# Mutating a minibinder against a DUF2845 protein

The target is a DUF2845 domain-containing protein from Xanthomonadaceae.

Target sequence: MKNMLLGLGLALAIGSALAGETFRFDRGVVSVGDSVGALVQKAGRQPDRIVTLENSRGAAVGERWEYHLRDKQVNFTTKGGRITEIEEIR

Starting binder: DEDHREREAGPIERDAYLLMLAYILDPSEENKDRLIREGVEIVAGFSEEDRRRFADFASEIGERYLRQGGEDLDEEAVRRFLAELRRAVLS

Predicted starting complex, target first:
Amino acid sequence: MKNMLLGLGLALAIGSALAGETFRFDRGVVSVGDSVGALVQKAGRQPDRIVTLENSRGAAVGERWEYHLRDKQVNFTTKGGRITEIEEIR
Amino acid sequence: DEDHREREAGPIERDAYLLMLAYILDPSEENKDRLIREGVEIVAGFSEEDRRRFADFASEIGERYLRQGGEDLDEEAVRRFLAELRRAVLS
Repeated sequence: MKNMLLGLGLALAIGSALAGETFRFDRGVVSVGDSVGALVQKAGRQPDRIVTLENSRGAAVGERWEYHLRDKQVNFTTKGGRITEIEEIR
Repeated sequence: DEDHREREAGPIERDAYLLMLAYILDPSEENKDRLIREGVEIVAGFSEEDRRRFADFASEIGERYLRQGGEDLDEEAVRRFLAELRRAVLS
């Protein structure tokens, strides 16, 4: 019974894995679907910039968390505190 | 329109993001109490207007996260944290 009722949490993990992009920090791998809290933990530091994303009416709908690394920048787009997109810029 | 607008989070909004994330990662009563004290320290040099802006950013971020990720968050706990934070930073 408990394993079946944990299906909601498992479904979230399954959704994250199926969504599929990752980025490796020294402290671990961050994936689309992970919380932004997990991002900060695995990055081991705060982002260099946080950018609030707004719709055309000016309402905040998400964020971009930017990490300026030694030889590249990695950006994490987030909604509801979960990563929806990972972009590396070299 | 069809283009998203982007706004870099200034120092006050950035502080609110980071405080809210620290709470969500560990919503224990001990961490809540610690983060309330940290919020007071953050705003200690702020004008009354900027203290209000900080509290407003934290509430907006928290409410957005509840709306977009509510299954994983304890709504009552988050709202209590936001209410206590607002009271503490606005004196």

All structures and changes in binding described here come from prediction, not experiment.

Step 1. G69L, in the binder's third helix, is predicted to be very harmful. The glycine only grazes target G80, whereas leucine lies against target R82. Binder D72 gains a salt bridge to R82, but binder Y17 loses its packing against target W65, and binder Y65 its hydrogen bond to target E63. The added bulk may shift the helices out of position. The starting design remains the current lead.

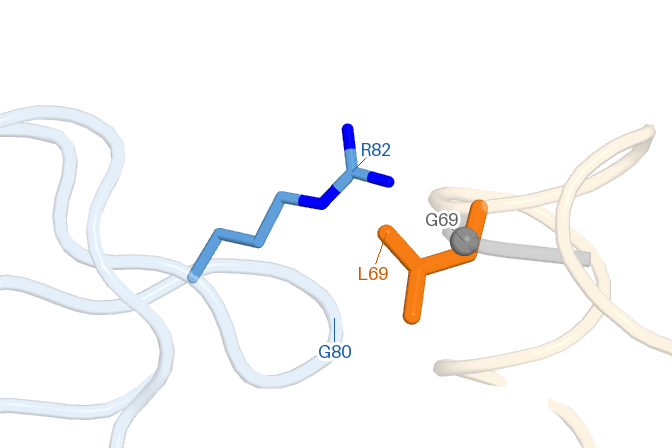
G69L near target G80 and R82, with the old side chain gray, the new one orange and target residues blue. Here and below, any dashes link polar atoms that lie close in one sampled model; a bond that most other predictions lack is treated as absent in the text.

Step 2. With R7E in the binder's strand and Y17I in its first helix, predicted binding is greatly reduced. In the current lead, R7 pairs with the backbone of target T52 and forms a salt bridge with target E54. Y17 rests on target I50, E63 and W65 and hydrogen-bonds to T52 and E63. The variant cannot be placed reliably on the target. Charge repulsion or the missing ring and hydroxyl could be responsible, and this step cannot separate them.

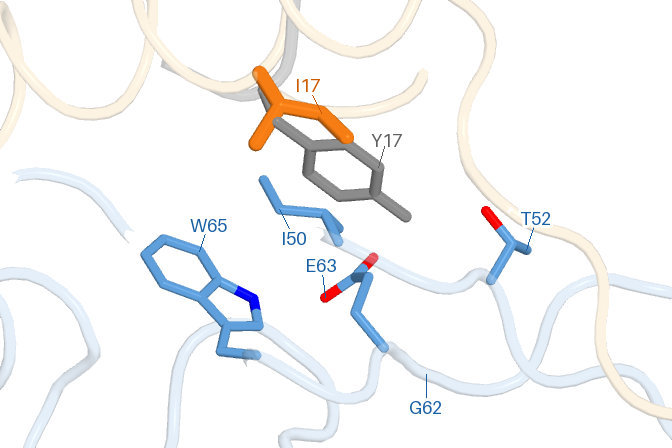
Y17I with target I50, T52, G62, E63 and W65.

Step 3. R14I in the first helix and Y65Q in the third are together predicted to be very harmful. Binder R14 hydrogen-bonds to target Q46 and the backbone of P47, which an isoleucine side chain cannot do. Binder Y65 hydrogen-bonds to target E63 and covers E63, G80 and G81 with a ring that glutamine lacks. Either loss may matter, but the modelled complex is too uncertain to show the new contacts.

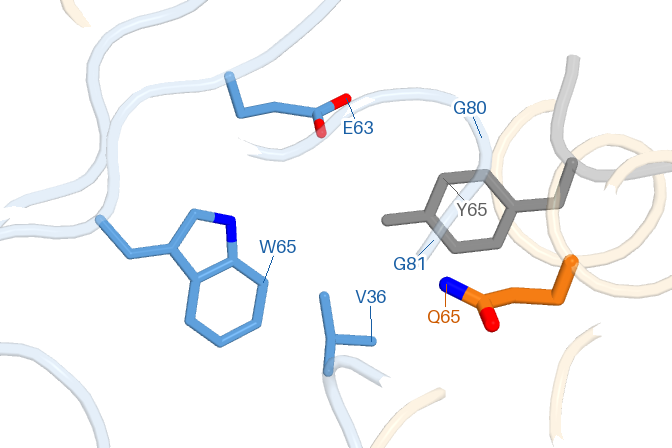
Y65Q with target V36, E63, W65, G80 and G81.

Step 4. E8N, in the strand, sharply reduces predicted binding. Binder E8 lies along target R49 and forms a salt bridge with it. No dependable binding geometry emerges for the variant, but the shorter, neutral asparagine is probably a poor partner for that arginine.

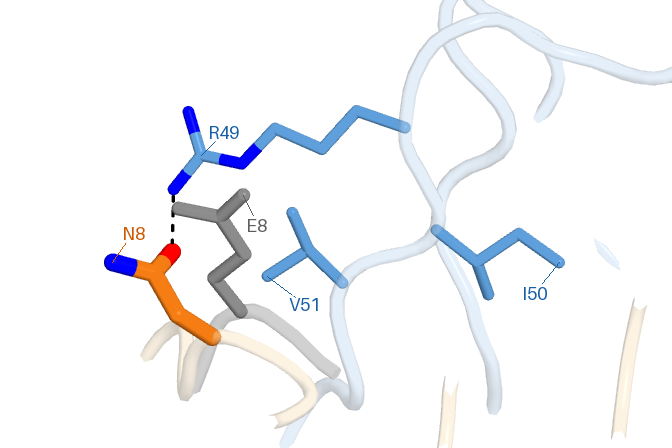
E8N beside target R49, I50 and V51.

Step 5. E6V, also in the strand, is predicted to be strongly harmful. Binder E6 does two jobs, packing against target V51 and L53 and pairing its charge with target R64. Valine generally suits strands, but it has neither the reach nor the charge of glutamate. That may explain the drop, although the variant's placement is uncertain.

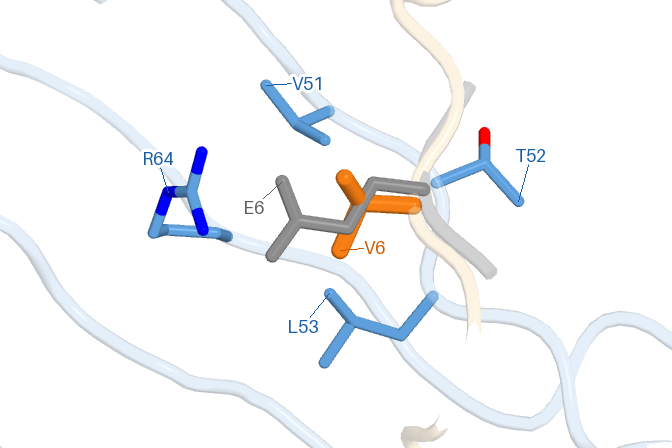
E6V with target V51, T52, L53 and R64.

Step 6. Y65W, in the third helix, improves predicted binding. Like tyrosine, tryptophan offers a flat ring and a hydrogen-bond donor, and it keeps the bond to target E63 and the packing against E63 and G80. Binder D72 gains a salt bridge to target R82, while binder Y17 loses its bond to E63 and binder Q68 its packing against G80. The larger ring may fit this glycine-lined patch better, though the contacts show no clear net gain. This variant becomes the current lead.

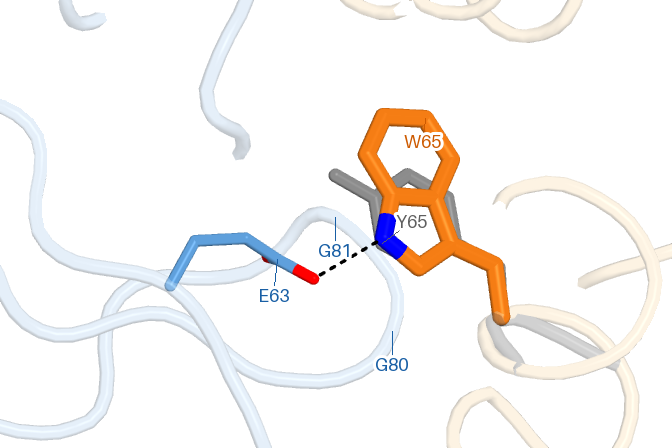
Y65W with target E63, G80 and G81, the old binder overlaid on the new pose.

Step 7. R7D, in the strand, is predicted to be very harmful. The mutation removes the arginine that pairs with target E54 and would put a negative charge near that glutamate. Repulsion is a plausible cause, though there is no trustworthy model of the new contacts.

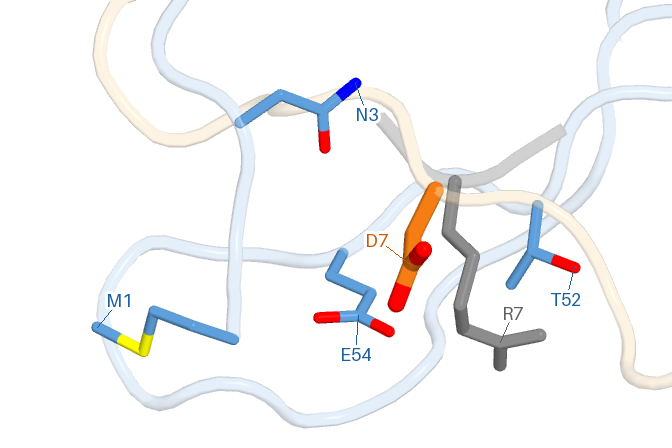
R7D with target M1, N3, T52 and E54.

Step 8. After E60K, in the third helix, predicted binding is reduced. Binder E60 only brushes target A60, and lysine finds no lasting partner on the target. The contacts do not explain this loss.

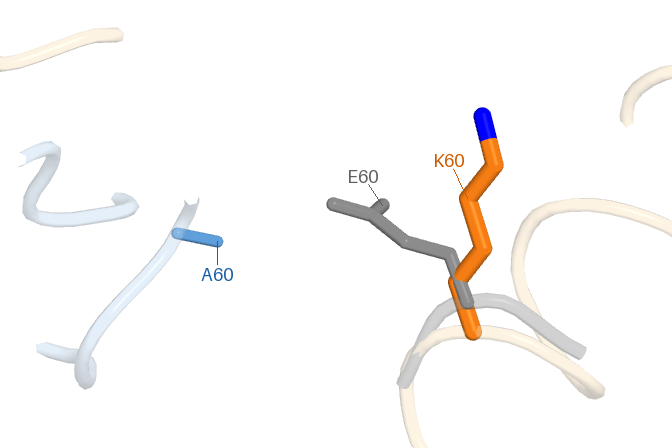
E60K near target A60.

Step 9. E8H, in the strand, leaves predicted binding much reduced. The variant's position on the target is unresolved. Histidine, like asparagine, cannot supply a negative charge opposite target R49, so the two results together suggest that this salt bridge matters.

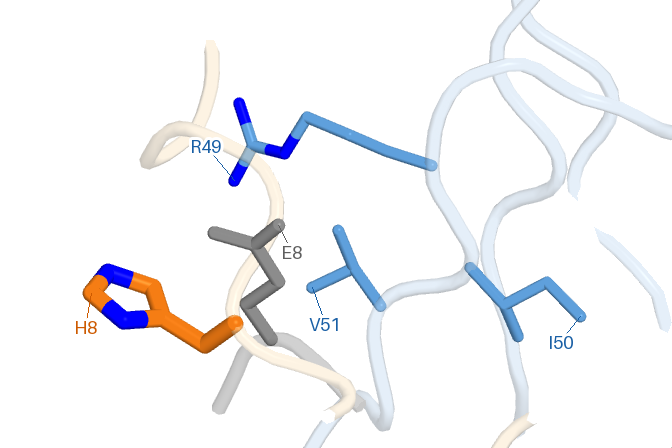
E8H with target R49, I50 and V51, the variant overlaid on the earlier design's pose.

Step 10. D72W, in a loop after the third helix, is predicted to be harmless but no real help. Tryptophan gives up the salt bridge to target R82, instead lying against target S35, G81 and R82 and hydrogen-bonding to the backbone of G80. Binder W65 also gains contact with G81. The new contacts seem to offset the lost charge pair, and the current lead keeps D72.

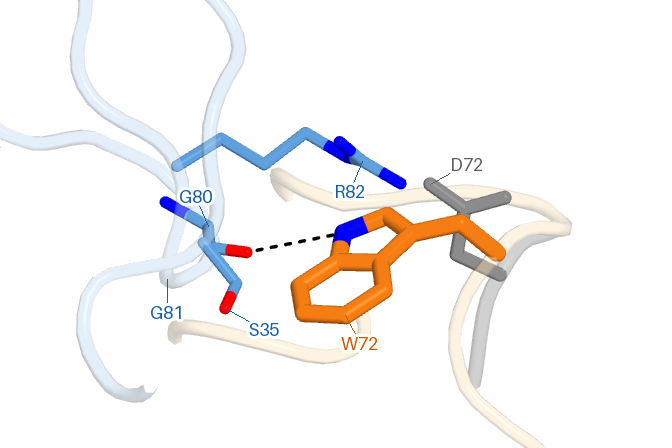
D72W with target S35, G80, G81 and R82.

Step 11. D3V, in the binder's N-terminal loop, is predicted to be helpful. Aspartate has no stable contact here, whereas valine settles against the hydrophobic side chain of target L53. Next door, binder H4 gains a backbone hydrogen bond with target E54 and contacts with N55 and S56. Valine probably anchors this end of the chain and extends the strand pairing. D3V joins Y65W in the current lead.

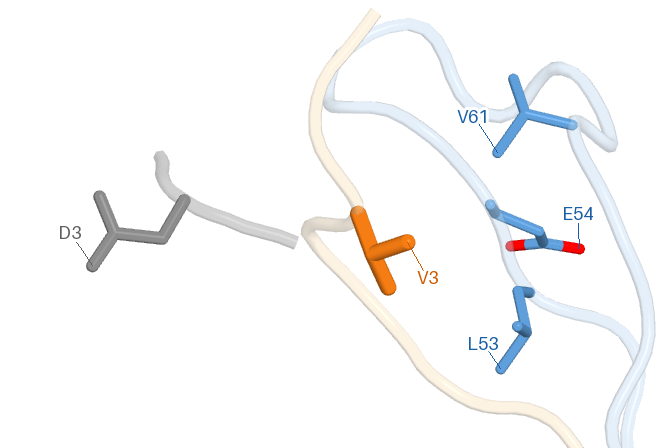
D3V with target L53, E54 and V61, the old binder overlaid on the new pose.

Step 12. I24L, in the first helix, greatly reduces predicted binding. Isoleucine only skims target V36, and leucine makes no persistent target contact. Packing is lost elsewhere, between binder Y17 and target W65, binder L18 and target I50, and binder W65 and target E63. The effect thus appears indirect: moving a side-chain branch, even at equal size, may disturb how nearby residues sit.

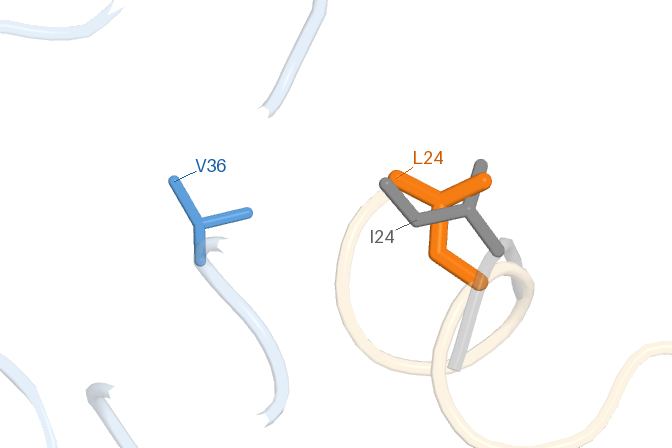
I24L near target V36.

Step 13. With D1E at the N-terminus and L21A in the first helix, predicted binding is improved. Binder E1 keeps the aspartate's hydrogen bond to target N55 and salt bridge to R57. Binder L21 touches target V36, G37, V40 and W65, while alanine reaches only V36. Binder R14 gains a hydrogen bond to target Q46, and binder L18 and I24 gain packing against target W65 and G81, respectively. In exchange, binder E13 and Q68 lose their respective hydrogen bonds to target T52 and the V61 backbone, and binder W65 no longer packs against target E63. The smaller alanine may let the helix resettle, but neither mutation can be credited alone. Both enter the current lead.

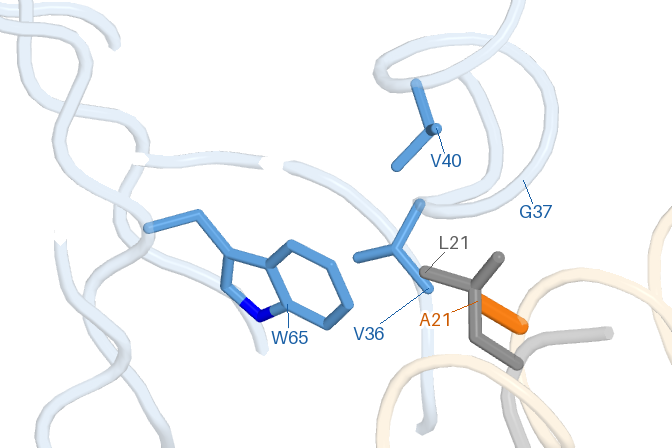
L21A with target V36, G37, V40 and W65.

Step 14. R7Y, in the strand, leaves predicted binding essentially unchanged. Tyrosine preserves the backbone pairing with target T52 and trades the E54 salt bridge for packing against both residues, while binder L18 loses contact with target I50. A positive charge therefore seems optional here, which fits repulsion as the trouble with aspartate. The current lead retains R7.

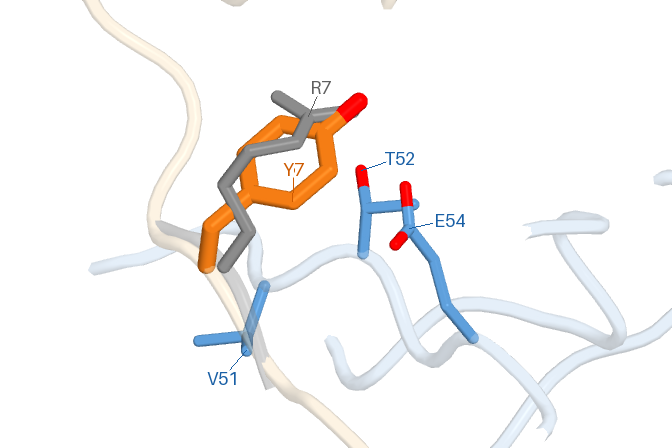
R7Y beside target V51, T52 and E54.

Step 15. H4Q, in the strand, is predicted to be harmless, with no clear benefit. Glutamine makes the same backbone bond to target E54 and the same contacts with N55 and S56, although binder L18 slips off target I50. Backbone pairing can survive a change of side chain, which may explain the tolerance. H4 stays.

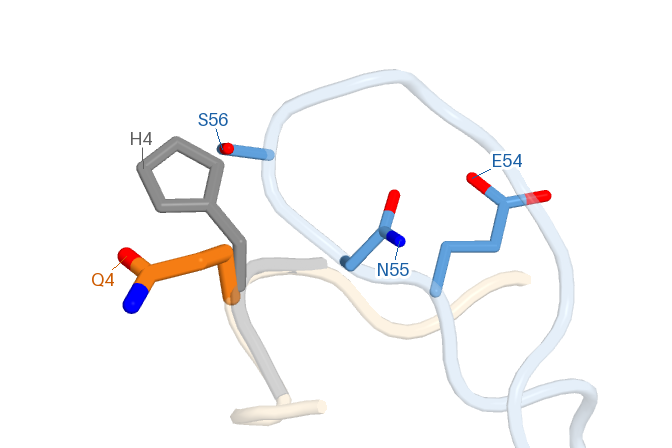
H4Q with target E54, N55 and S56.

Step 16. With E2L, in the N-terminal loop, predicted binding is about the same. Both side chains make only glancing contact with target E54, N55 and S56, so leucine presumably has little surface to bury. The mutation is not carried forward.

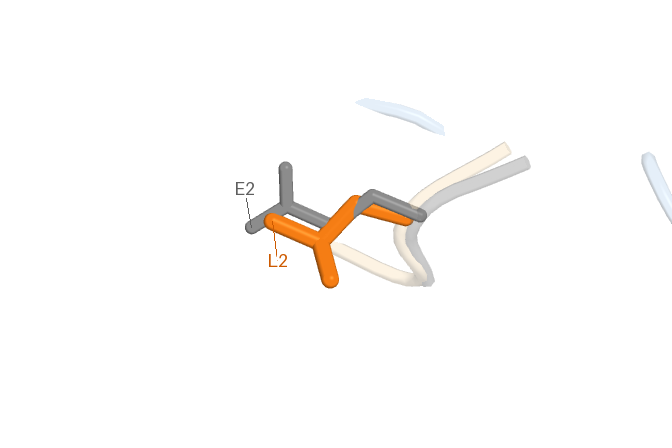
E2L, with no target residue close enough to be drawn.

The best design overall is the lead from step 13, carrying D1E, D3V, L21A and Y65W. Its predicted binding is greatly improved over the start, and its interface is modelled with confidence.

Final binder: EEVHREREAGPIERDAYLLMAAYILDPSEENKDRLIREGVEIVAGFSEEDRRRFADFASEIGERWLRQGGEDLDEEAVRRFLAELRRAVLS

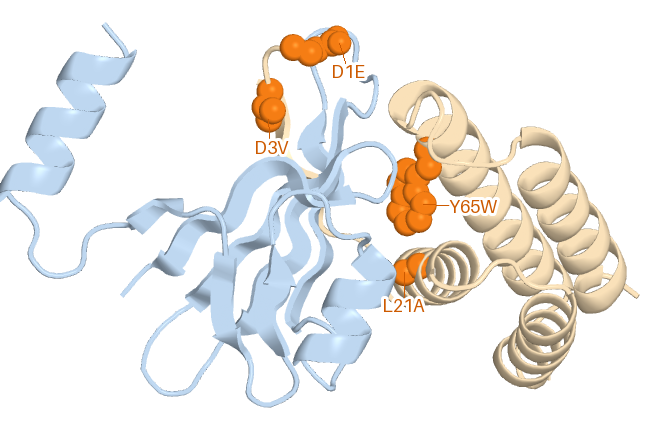
The whole final complex, with the target pale blue, the binder pale orange and side chains that differ from the start as orange spheres.

The predictions favor a binder whose backbone pairs with the target strand at I50, T52 and E54. Along this stretch they prefer glutamates at binder positions 6 and 8, facing target R64 and R49, and a hydrophobic valine at position 3 against target L53. An acidic residue at binder position 1 meets target R57. Arginine and tyrosine serve about equally at position 7, and positions 2 and 4 tolerate the substitutions tried.

In the helices, the predictions favor an aromatic hydrogen-bond donor at binder position 65, with tryptophan ahead of tyrosine, beside target E63, G80 and G81. The best model also places binder R14 at target Q46, binder Y17 over target I50 and W65, and a small alanine at binder position 21 against target V36, though these three positions are only tested in paired mutations. Binder position 72 can meet target R82 through either charge or aromatic packing. The changes predicted to be worth avoiding in the binder are loss of the acids at 6 and 8, a negative charge at 7, lysine at 60, and leucine in place of I24 or G69.